# Mutating a minibinder against a Hyphomicrobiales DUF1488 protein

The target is a DUF1488 domain-containing protein from Hyphomicrobiales.

Target sequence: MSLSFPNRSRSYDASTNRIRFIGHDGMFEVPFLVDADVFPGASTEAAYLAAFDAGRDVIQRAAAKAYGYTRRRLYILTASDFR

Starting binder sequence: MSLRELIAAIRDLIDRLERGEISPDDAWIEAKRLVRANARPVEVDEDGNAPVVEGPGGLRVPAEPWDEEEYDYDKDAVLALLREALAALEAEAQ

This is the structural model for those sequences.
């Protein structure tokens, strides 16, 4: 199995303070969340999304690692996933 | 629709996407619709979240669109996905 990220969309959810994005295992879509507090110095939606865009490669590798580790219905990436 | 008709439809999507006649987002949406229309329910995970259906070639897609589904697909990436899906469909047709 291989995870890819052909859908570049991402959105900020202020109620949970997380950014949502989608990965792909073939045609199957896999939702991911990343805690916004992973992005030091950002405090607005625009800043969080800009930080996400700048770190997209690192975030996608962390997502792929989490997906390969275990099967889950929801993946939430935290600071520990980026060490 | 038949497996042959589905293969032809996916080939048409690939051709139209290559020619720029359809956007990557629309091509992906239509591909999911085509697979879903020819799919059967499969066992969901133990939490039952985001039900999945399985079409010909073992192609798995969500049973319903996500509530907050957003699209910004890359053309070359969608072409790769569709070509992979087509190969799976063609293998089943043998």
């Amino acid at each position: 199995m291989s995870l890819s990220f052909p859908n570049r969309s991402r959105s900020y959810d202020a109620s949970t303070n997380r950014i949502r994005f989608i990965g792909h295992d073939g045609m199957f879509e896999v939702p991911f969340l990343v805690d916004a507090d992973v992005f030091p110095g950002a405090s607005t939606e625009a800043a969080y999304l800009a930080a996400f865009d700048a770190g997209r490669d690192v975030i996608q590798r962390a997502a792929a690692k989490a997906y390969g580790y275990t099967r889950r219905r929801l993946y939430i990436l935290t600071a520990s996933d980026f060490r | 629709m038949s497996l042959r008709e589905l293969i032809a439809a996916i080939r048409d999507l690939i051709d139209r996407l290559e020619r720029g006649e359809i956007s990557p987002d629309d091509a992906w949406i239509e591909a999911k619709r085509l697979v879903r229309a020819n799919a059967r329910p499969v066992e969901v995970d133990e939490d039952g979240n985001a039900p999945v259906v399985e079409g010909p070639g073992g192609l798995r897609v969500p049973a319903e669109p996500w509530d907050e589904e957003e699209y910004d697909y890359d053309k070359d990436a969608v072409l790769a996905l569709l070509r992979e899906a087509l190969a799976a469909l063609e293998a089943e047709a043998q």

All structures and binding changes here come from computational predictions, not measurements.

## Design 1: E69N

E69N appears inconsequential for predicted binding. The binder's loop residue Glu69 sits near the target's Glu29, putting two negative charges close together. Asparagine removes that pairing but finds no lasting contact of its own, so the repulsion probably costs little. The starting binder remains the template, meaning the best design so far, on which the next is built.

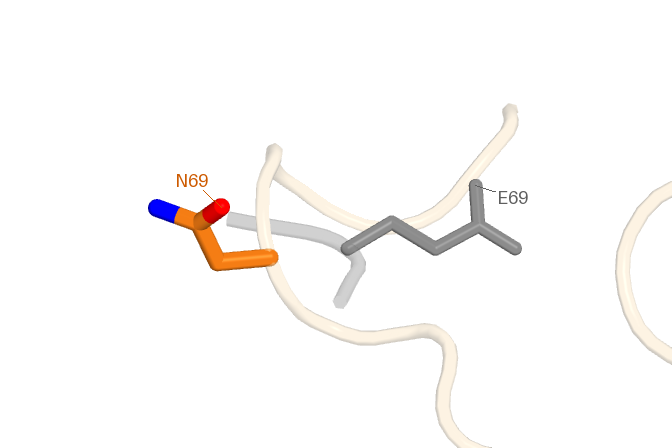
E69N, with the old binder overlaid on the new pose, the old side chain gray and the new one orange; target residues, blue in close-ups, are too distant to appear here. Here and below, any dashes link polar atoms that lie close in one sampled model; some don't hold up in repeat predictions, and the text doesn't count them.

## Design 2: Y71F

On this prediction, Y71F would leave binding about the same. The binder's Tyr71, in the same loop, only grazes the target's Asn7 and Ser9, and phenylalanine does likewise. The hydroxyl that distinguishes them seems to have no important job at the interface. The template keeps tyrosine.

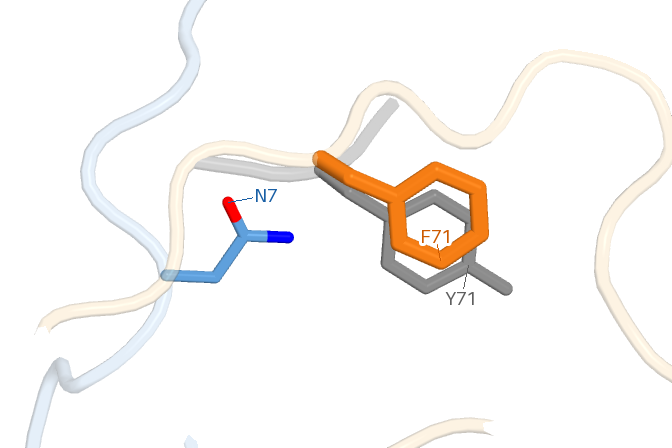
Y71F beside the target's Asn7.

## Design 3: W66T

It seems from the modelling that the W66T variant binds about as strongly as the template. The binder's loop residue Trp66 lies against the target's Glu29 and hydrogen-bonds to it. Threonine keeps neither interaction, and the binder's Glu68 now sits near that same acidic residue. These changes look unfavorable, so the contacts don't explain the tolerance. Trp66 stays.

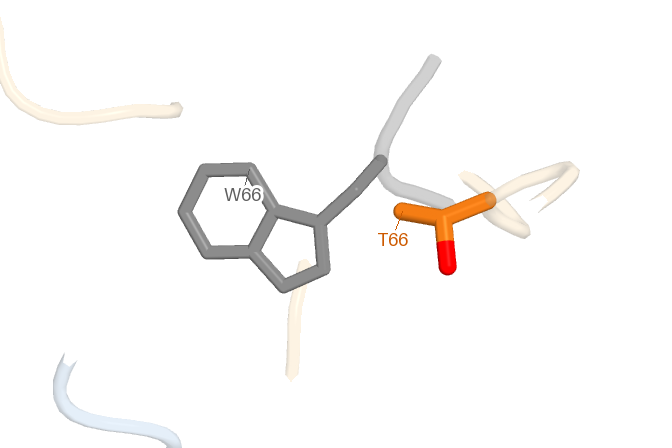
W66T, with the old binder overlaid on the new pose and no target residue near enough to draw.

## Design 4: K32Y, V52I and L59F

The predicted effect of K32Y, V52I and L59F is reduced target engagement relative to the template. In the binder's second helix, Lys32 forms a salt bridge with the target's Glu29, whereas tyrosine merely brushes the target's Met27. On the binder's strands, Ile52 and Phe59 keep their predecessors' contacts with the target's Phe28 and Met27, respectively.

The backbone hydrogen bond between binder Arg60 and target Phe28 also disappears. Bulkier residues may shift the strand, but no single mutation can be blamed, and none is kept.

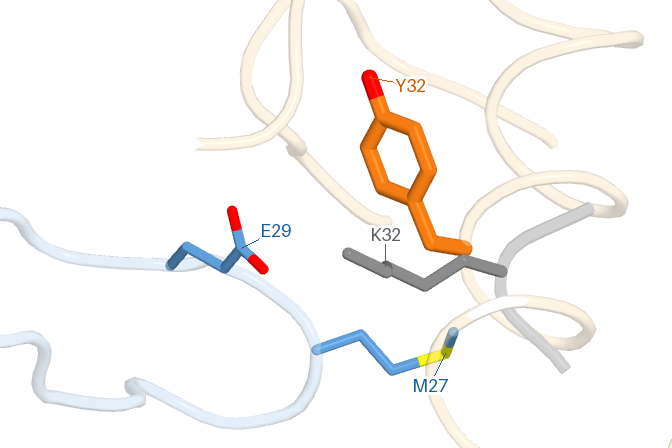
K32Y with the target's Met27 and Glu29.

## Design 5: D72S

After D72S, the binder is expected to lose affinity relative to the template. Its loop residue Asp72 makes backbone hydrogen bonds to the target's Asn7 and Arg8 and rests against Arg8 and Ser9. Serine preserves all of this, but the binder's nearby Glu70 loses its backbone hydrogen bond to target Asn7. Aspartate may help shape the loop, or its charge may suit the target's arginine. It stays in the template.

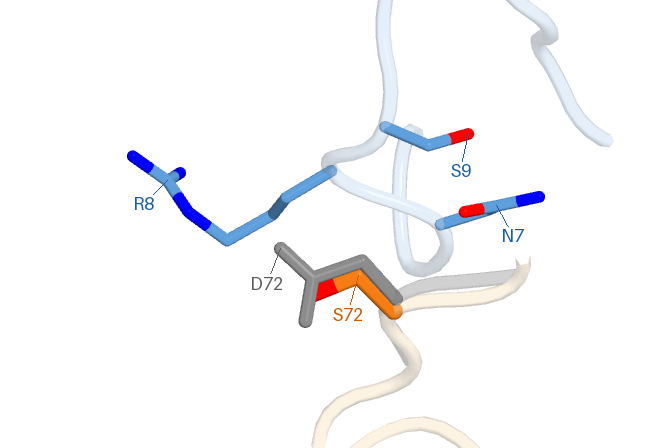
D72S alongside the target's Asn7, Arg8 and Ser9.

## Design 6: R60L

Here's the takeaway for R60L: predicted binding holds steady. Arg60, on the binder's second strand, shares a backbone hydrogen bond with the target's Phe28. With leucine that bond is absent, and the residue instead leans against the target's Phe28 and Arg71. The new packing may offset the lost bond. The template is unchanged.

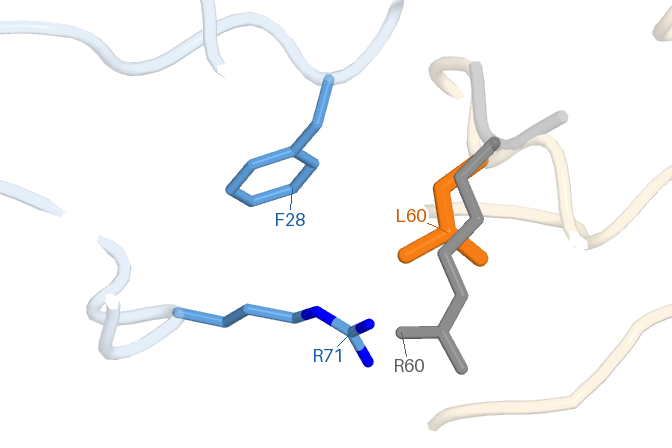
R60L with the target's Phe28 and Arg71.

## Design 7: D45E

D45E appears to make little difference to computed binding. The binder's loop residue Asp45 has only a glancing contact with the target's Arg73. Glutamate carries the same charge on a longer side chain, yet settles on no target partner. Extra reach alone does not make a salt bridge, and Asp45 stays.

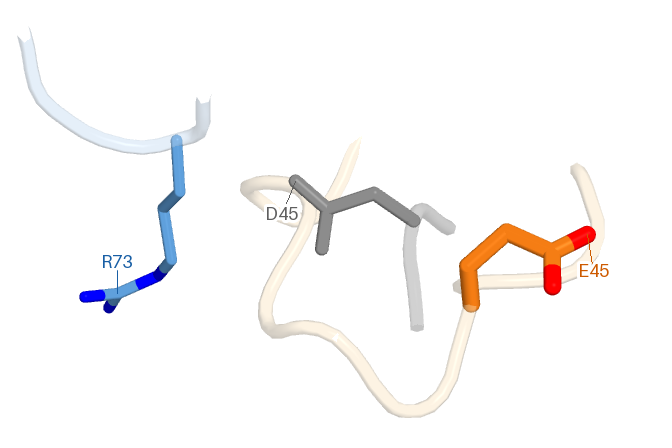
D45E and the target's Arg73.

## Design 8: D72H, Y73Q and L81T

On this prediction, D72H, Y73Q and L81T together would make binding far weaker. In the template, Asp72 runs along target residues Asn7 to Ser9, Tyr73 contacts the target's Pro6, Asn7 and His24, and Leu81 in the third helix meets the target's Pro6 and Gly26.

The variant cannot be placed reliably on the target, so its contacts are unknown. Changing several residues around one patch plausibly removes too much support, though their separate effects are unresolved. The set is discarded.

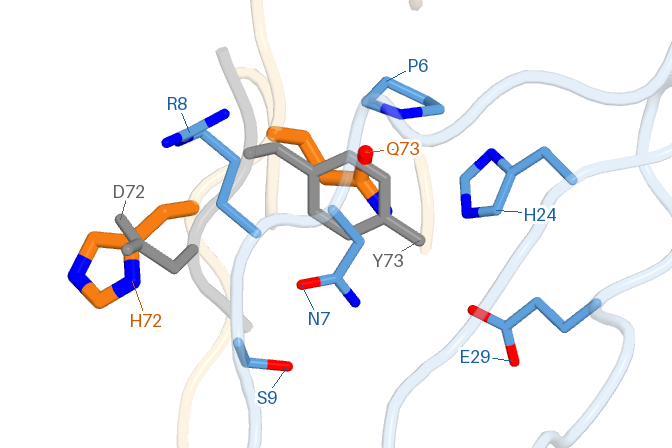
Y73Q and D72H with the target's Pro6, Asn7, Arg8, Ser9, His24 and Glu29.

## Design 9: Y73L

The Y73L variant seems, as modelled, to bind about as strongly as the template. Leucine in this binder loop keeps tyrosine's contacts with the target's Pro6 and Asn7 but gives up both packing and a hydrogen bond with target His24. Binder Leu59 also loses touch with target Met27. Covering the Pro6 and Asn7 surface may be the main job at position 73, and leucine can do that. The template retains Tyr73.

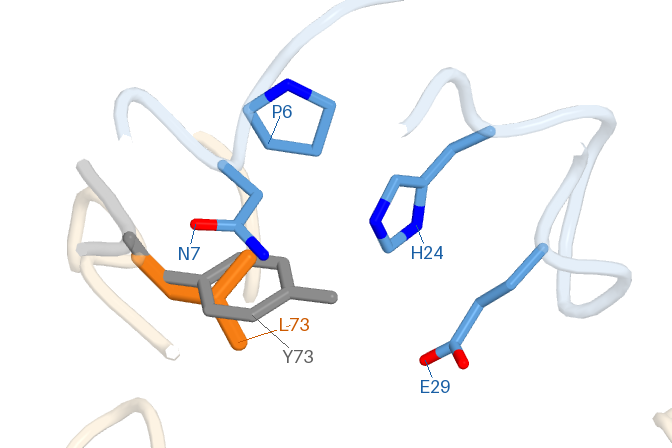
Y73L with the target's Pro6, Asn7, His24 and Glu29.

## Design 10: K32M, V52A and D74V

With K32M, V52A and D74V, predicted target engagement improves over the template. The binder's helix position 32 trades its salt bridge with target Glu29 for nonpolar contact with target Met27. Ala52, on the first strand, still reaches the target's Phe28. In the loop, Val74 keeps the backbone hydrogen bond to target Pro6 and adds packing against target Arg8, whose long side chain offers some nonpolar surface.

Elsewhere, binder Asp47 gains a salt bridge with target Arg73, and binder Pro62 gains contact with target Phe28. The credit cannot be divided among the mutations, and all three enter the new template.

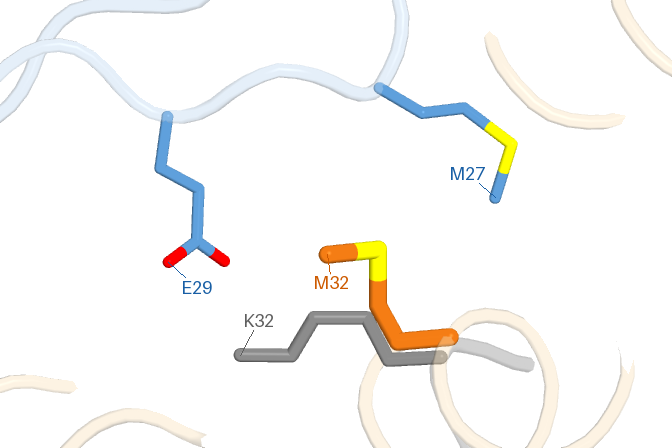
K32M with the target's Met27 and Glu29.

## Design 11: W66R

After W66R, the binder should roughly match the template in predicted affinity. Its Trp66 hydrogen-bonds to the target's Glu29 and lies against both Glu29 and Pro31. Arginine stays against Glu29 and forms a salt bridge with it, but leaves Pro31. Meanwhile, a contact with target Phe28 passes from binder Pro62 to Arg60. As with threonine earlier, this loop position seems tolerant, and the mutation is not adopted.

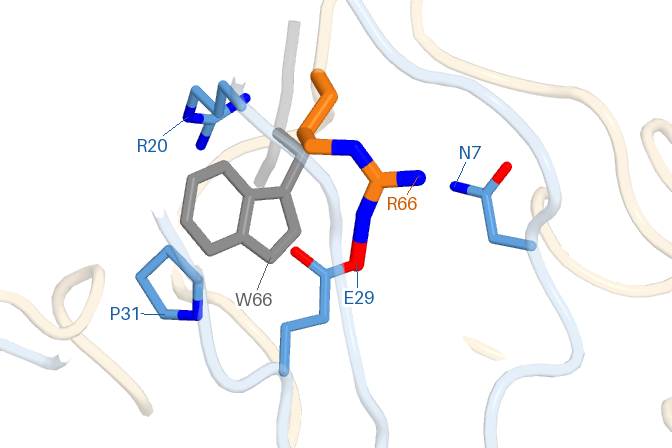
W66R among the target's Asn7, Arg20, Glu29 and Pro31.

## Design 12: N49L

The takeaway for N49L is that computed binding stays level. The binder's loop residue Asn49 touches the target's Pro31, while leucine rests against target Arg71 and makes a backbone hydrogen bond to target Arg73. Binder Gly48 also gains a backbone bond to Arg73, but binder Asp47 loses its packing and salt bridge there. The loop apparently swaps one arrangement for a comparable one, and Asn49 stays.

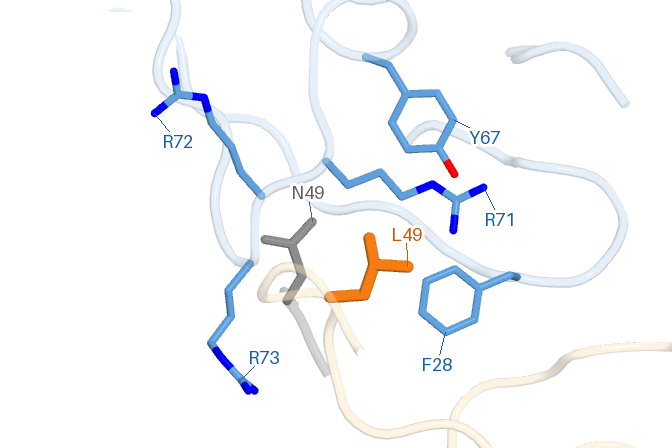
N49L with the target's Phe28, Tyr67, Arg71, Arg72 and Arg73, the old binder overlaid on the new pose.

## Design 13: M32S

M32S appears beneficial to predicted binding. The binder's Met32 sits against the target's Met27, which serine hardly reaches. However, binder Trp28 gains packing with target Glu29, and binder Ala85 with target Met27, even as binder Asp47 loses its contact and salt bridge with target Arg73.

A small residue here may let the surrounding helices settle more snugly, which could be worth more than its own contact. Ser32 joins the template.

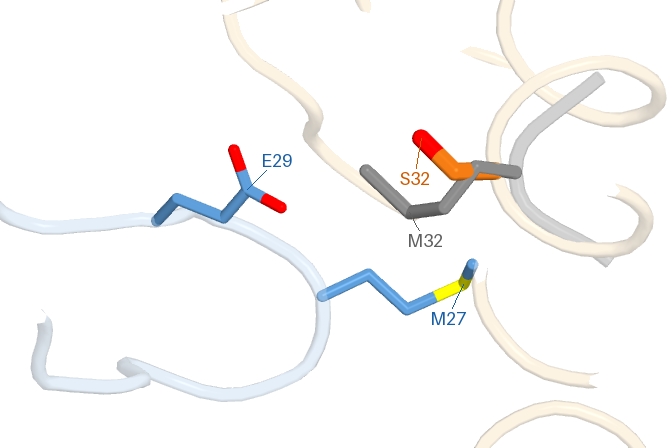
M32S with the target's Met27 and Glu29.

## Design 14: A50L

On this prediction, A50L would make binding essentially no different. The binder's loop residue Ala50 skims the target's Phe28 and Arg73, and leucine makes fuller contact with Phe28. A hydrophobic side chain suits that ring, but the added contact brings no evident benefit, so the template keeps alanine.

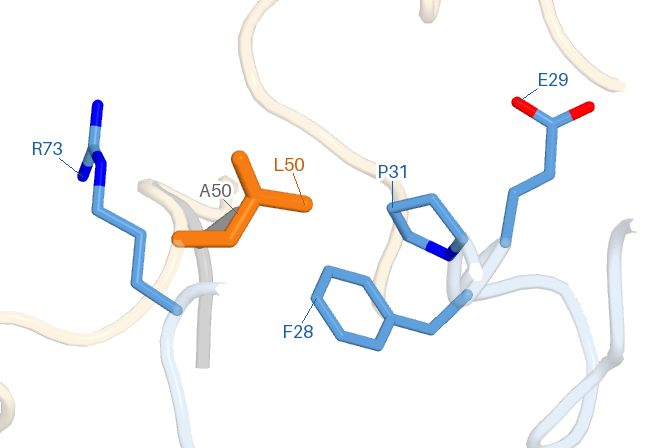
A50L with the target's Phe28, Glu29, Pro31 and Arg73.

## Design 15: W28Q, A77V and L81Y

It seems from the prediction that the variant with W28Q, A77V and L81Y binds far less strongly than the template. Trp28, in the binder's second helix, spans the target's His24, Met27 and Glu29 and hydrogen-bonds to the last. In the third helix, Ala77 meets target Pro6, while Leu81 fits against target Pro6, His24, Gly26 and Met27.

No dependable bound arrangement emerges for the variant. Removing a broad aromatic surface while enlarging two other contact residues could spoil the fit, but the cause is not isolated. None is carried forward.

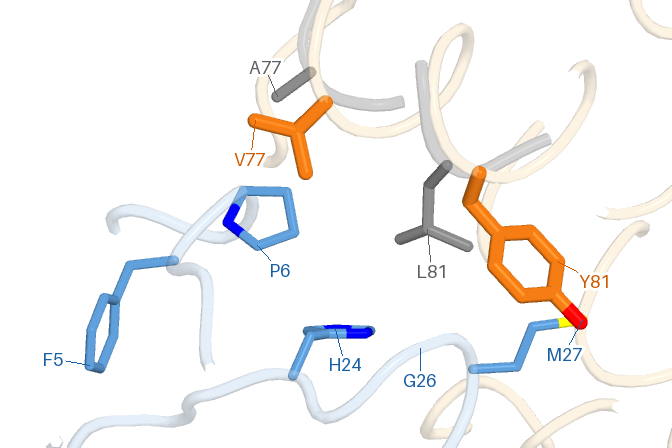
L81Y and A77V overlaid on the earlier design's pose, with the target's Phe5, Pro6, His24, Gly26 and Met27.

## Design 16: R60F

The computed effect of R60F is reduced target engagement relative to the template. Phenylalanine preserves the strand's backbone hydrogen bond with target Phe28, but binder Pro62 loses its contact with that residue. Leucine is tolerated here in an earlier template, so losing the positive charge is unlikely to be the whole story. The rigid ring may disturb neighboring packing. Arg60 stays.

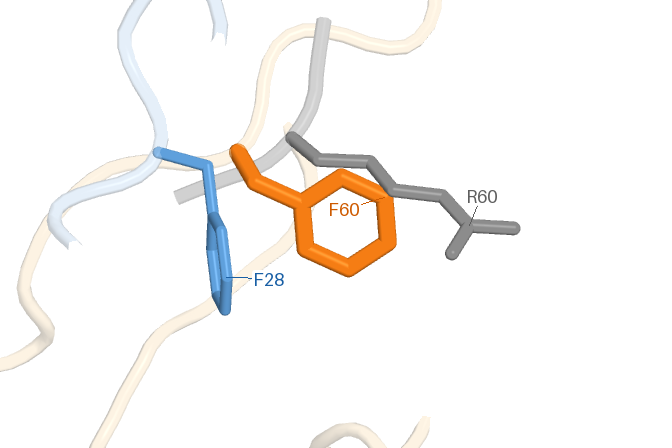
R60F beside the target's Phe28.

## Design 17: S32I, E70D and A77V

After S32I, E70D and A77V, the binder is predicted to show a large loss in affinity relative to the template. Ile32 makes fuller contact with target Met27, and Val77 touches target Asn7 as well as Pro6. In the loop, however, Asp70 lacks Glu70's backbone hydrogen bonds to the target's Asn7 and Ser9, and binder Asp72 loses its backbone bond to target Arg8.

The binder's Asn49 and Pro62 also leave target Phe28 and Glu29, respectively. A new salt bridge from binder Arg60 to target Asp25 and contact between binder Tyr71 and target Ile22 do not compensate. The pattern suggests a shifted interface, attributable to no one mutation, and the template stands.

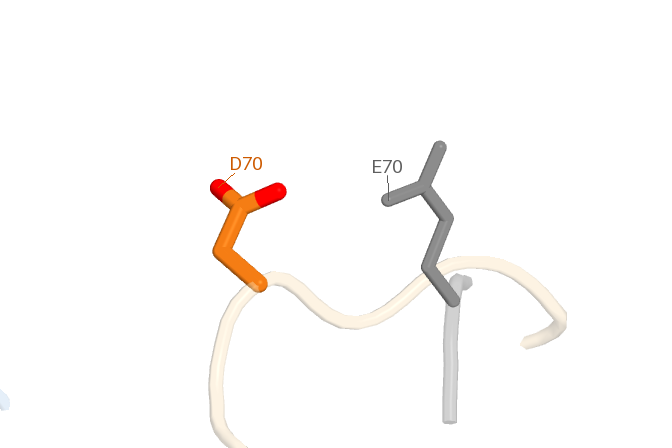
E70D, with the old binder overlaid on the new pose and no target residue within drawing range.

## Design 18: A31L

Here's the takeaway for A31L: modelled binding holds steady. Ala31, in the binder's second helix, only just reaches the target's Met27, and leucine sits firmly against it. In exchange, the binder loses Trp28's hydrogen bond to target Glu29, Leu81's contact with target His24 and Ala85's with target Met27. The gain and losses may cancel, and Ala31 is retained.

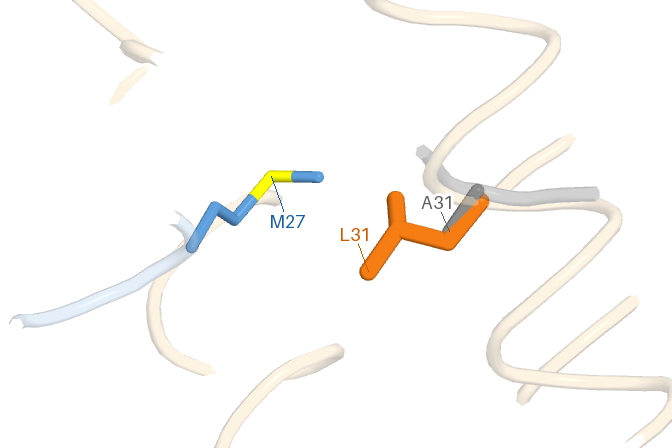
A31L beside the target's Met27.

## Design 19: P62N

P62N appears beneficial to binding in the prediction. Pro62, on the binder's second strand, lies against the target's Phe28 and Glu29. Asparagine keeps both contacts and adds a hydrogen bond to the backbone of Glu29. Proline has no polar side chain or backbone NH to offer, so the new bond plausibly explains the gain, even though binder Trp28 loses its hydrogen bond to the same residue. Asn62 is kept.

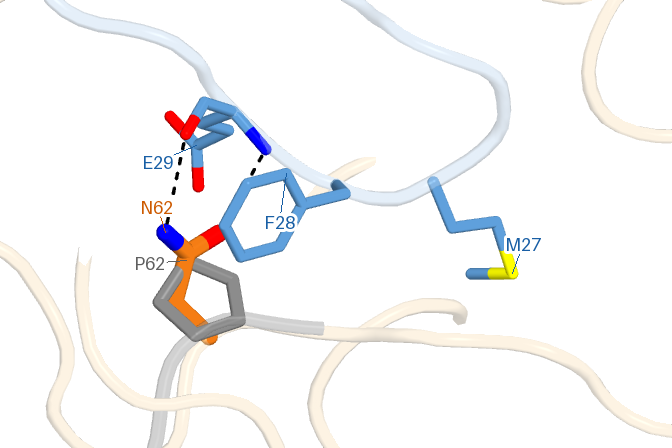
P62N with the target's Met27, Phe28 and Glu29.

## The resulting binder: K32S, V52A, P62N and D74V

Design 19 is the best overall, with a confidently modelled interface and far better predicted binding than the starting binder.

Final sequence: MSLRELIAAIRDLIDRLERGEISPDDAWIEASRLVRANARPVEVDEDGNAPAVEGPGGLRVNAEPWDEEEYDYVKDAVLALLREALAALEAEAQ

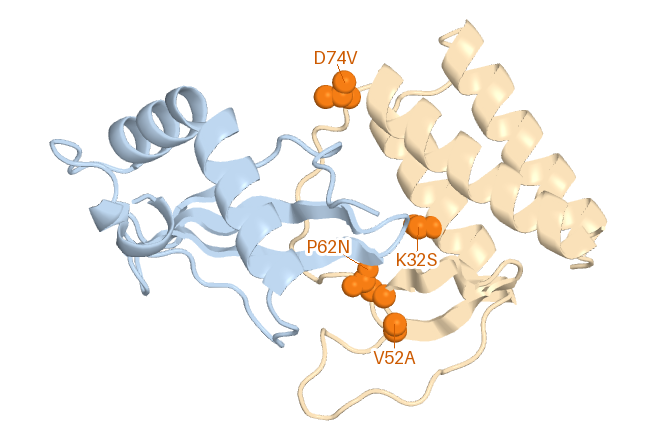
The whole final complex, with the target pale blue, the binder pale orange and side chains that differ from the start as orange spheres.

## What this target wants from a binder

The predictions favor a binder that covers two patches. Around the target's His24 to Glu29, the best design uses an aromatic Trp28 and nonpolar Val35, Val61, Leu81 and Ala85 to cover His24 and Met27. Its Ala52 meets target Phe28, Arg60 pairs with that residue's backbone, and Asn62 bonds to the backbone of target Glu29. The clearest preferences, each shown by a single mutation, are small serine over methionine at binder position 32 and hydrogen-bonding asparagine over proline at 62.

Along the target's Pro6 to Ser9, the predictions favor preserving the backbone hydrogen bonds from binder positions 70, 72 and 74. Aspartate fares better than serine at 72, and either tyrosine or leucine can supply the packing at 73. Val74, like Ala52, has support only as part of a combination.

The predictions argue against phenylalanine at binder position 60 and against the combinations that replace Leu81 along with Trp28 or Tyr73. Both sets containing A77V also fare very poorly, although that mutation is never tested alone. Extra hydrophobic bulk at binder positions 31, 49 and 50 brings no predicted gain, nor does adjusting charge at 66 or 69, so judge any new contact together with what it displaces.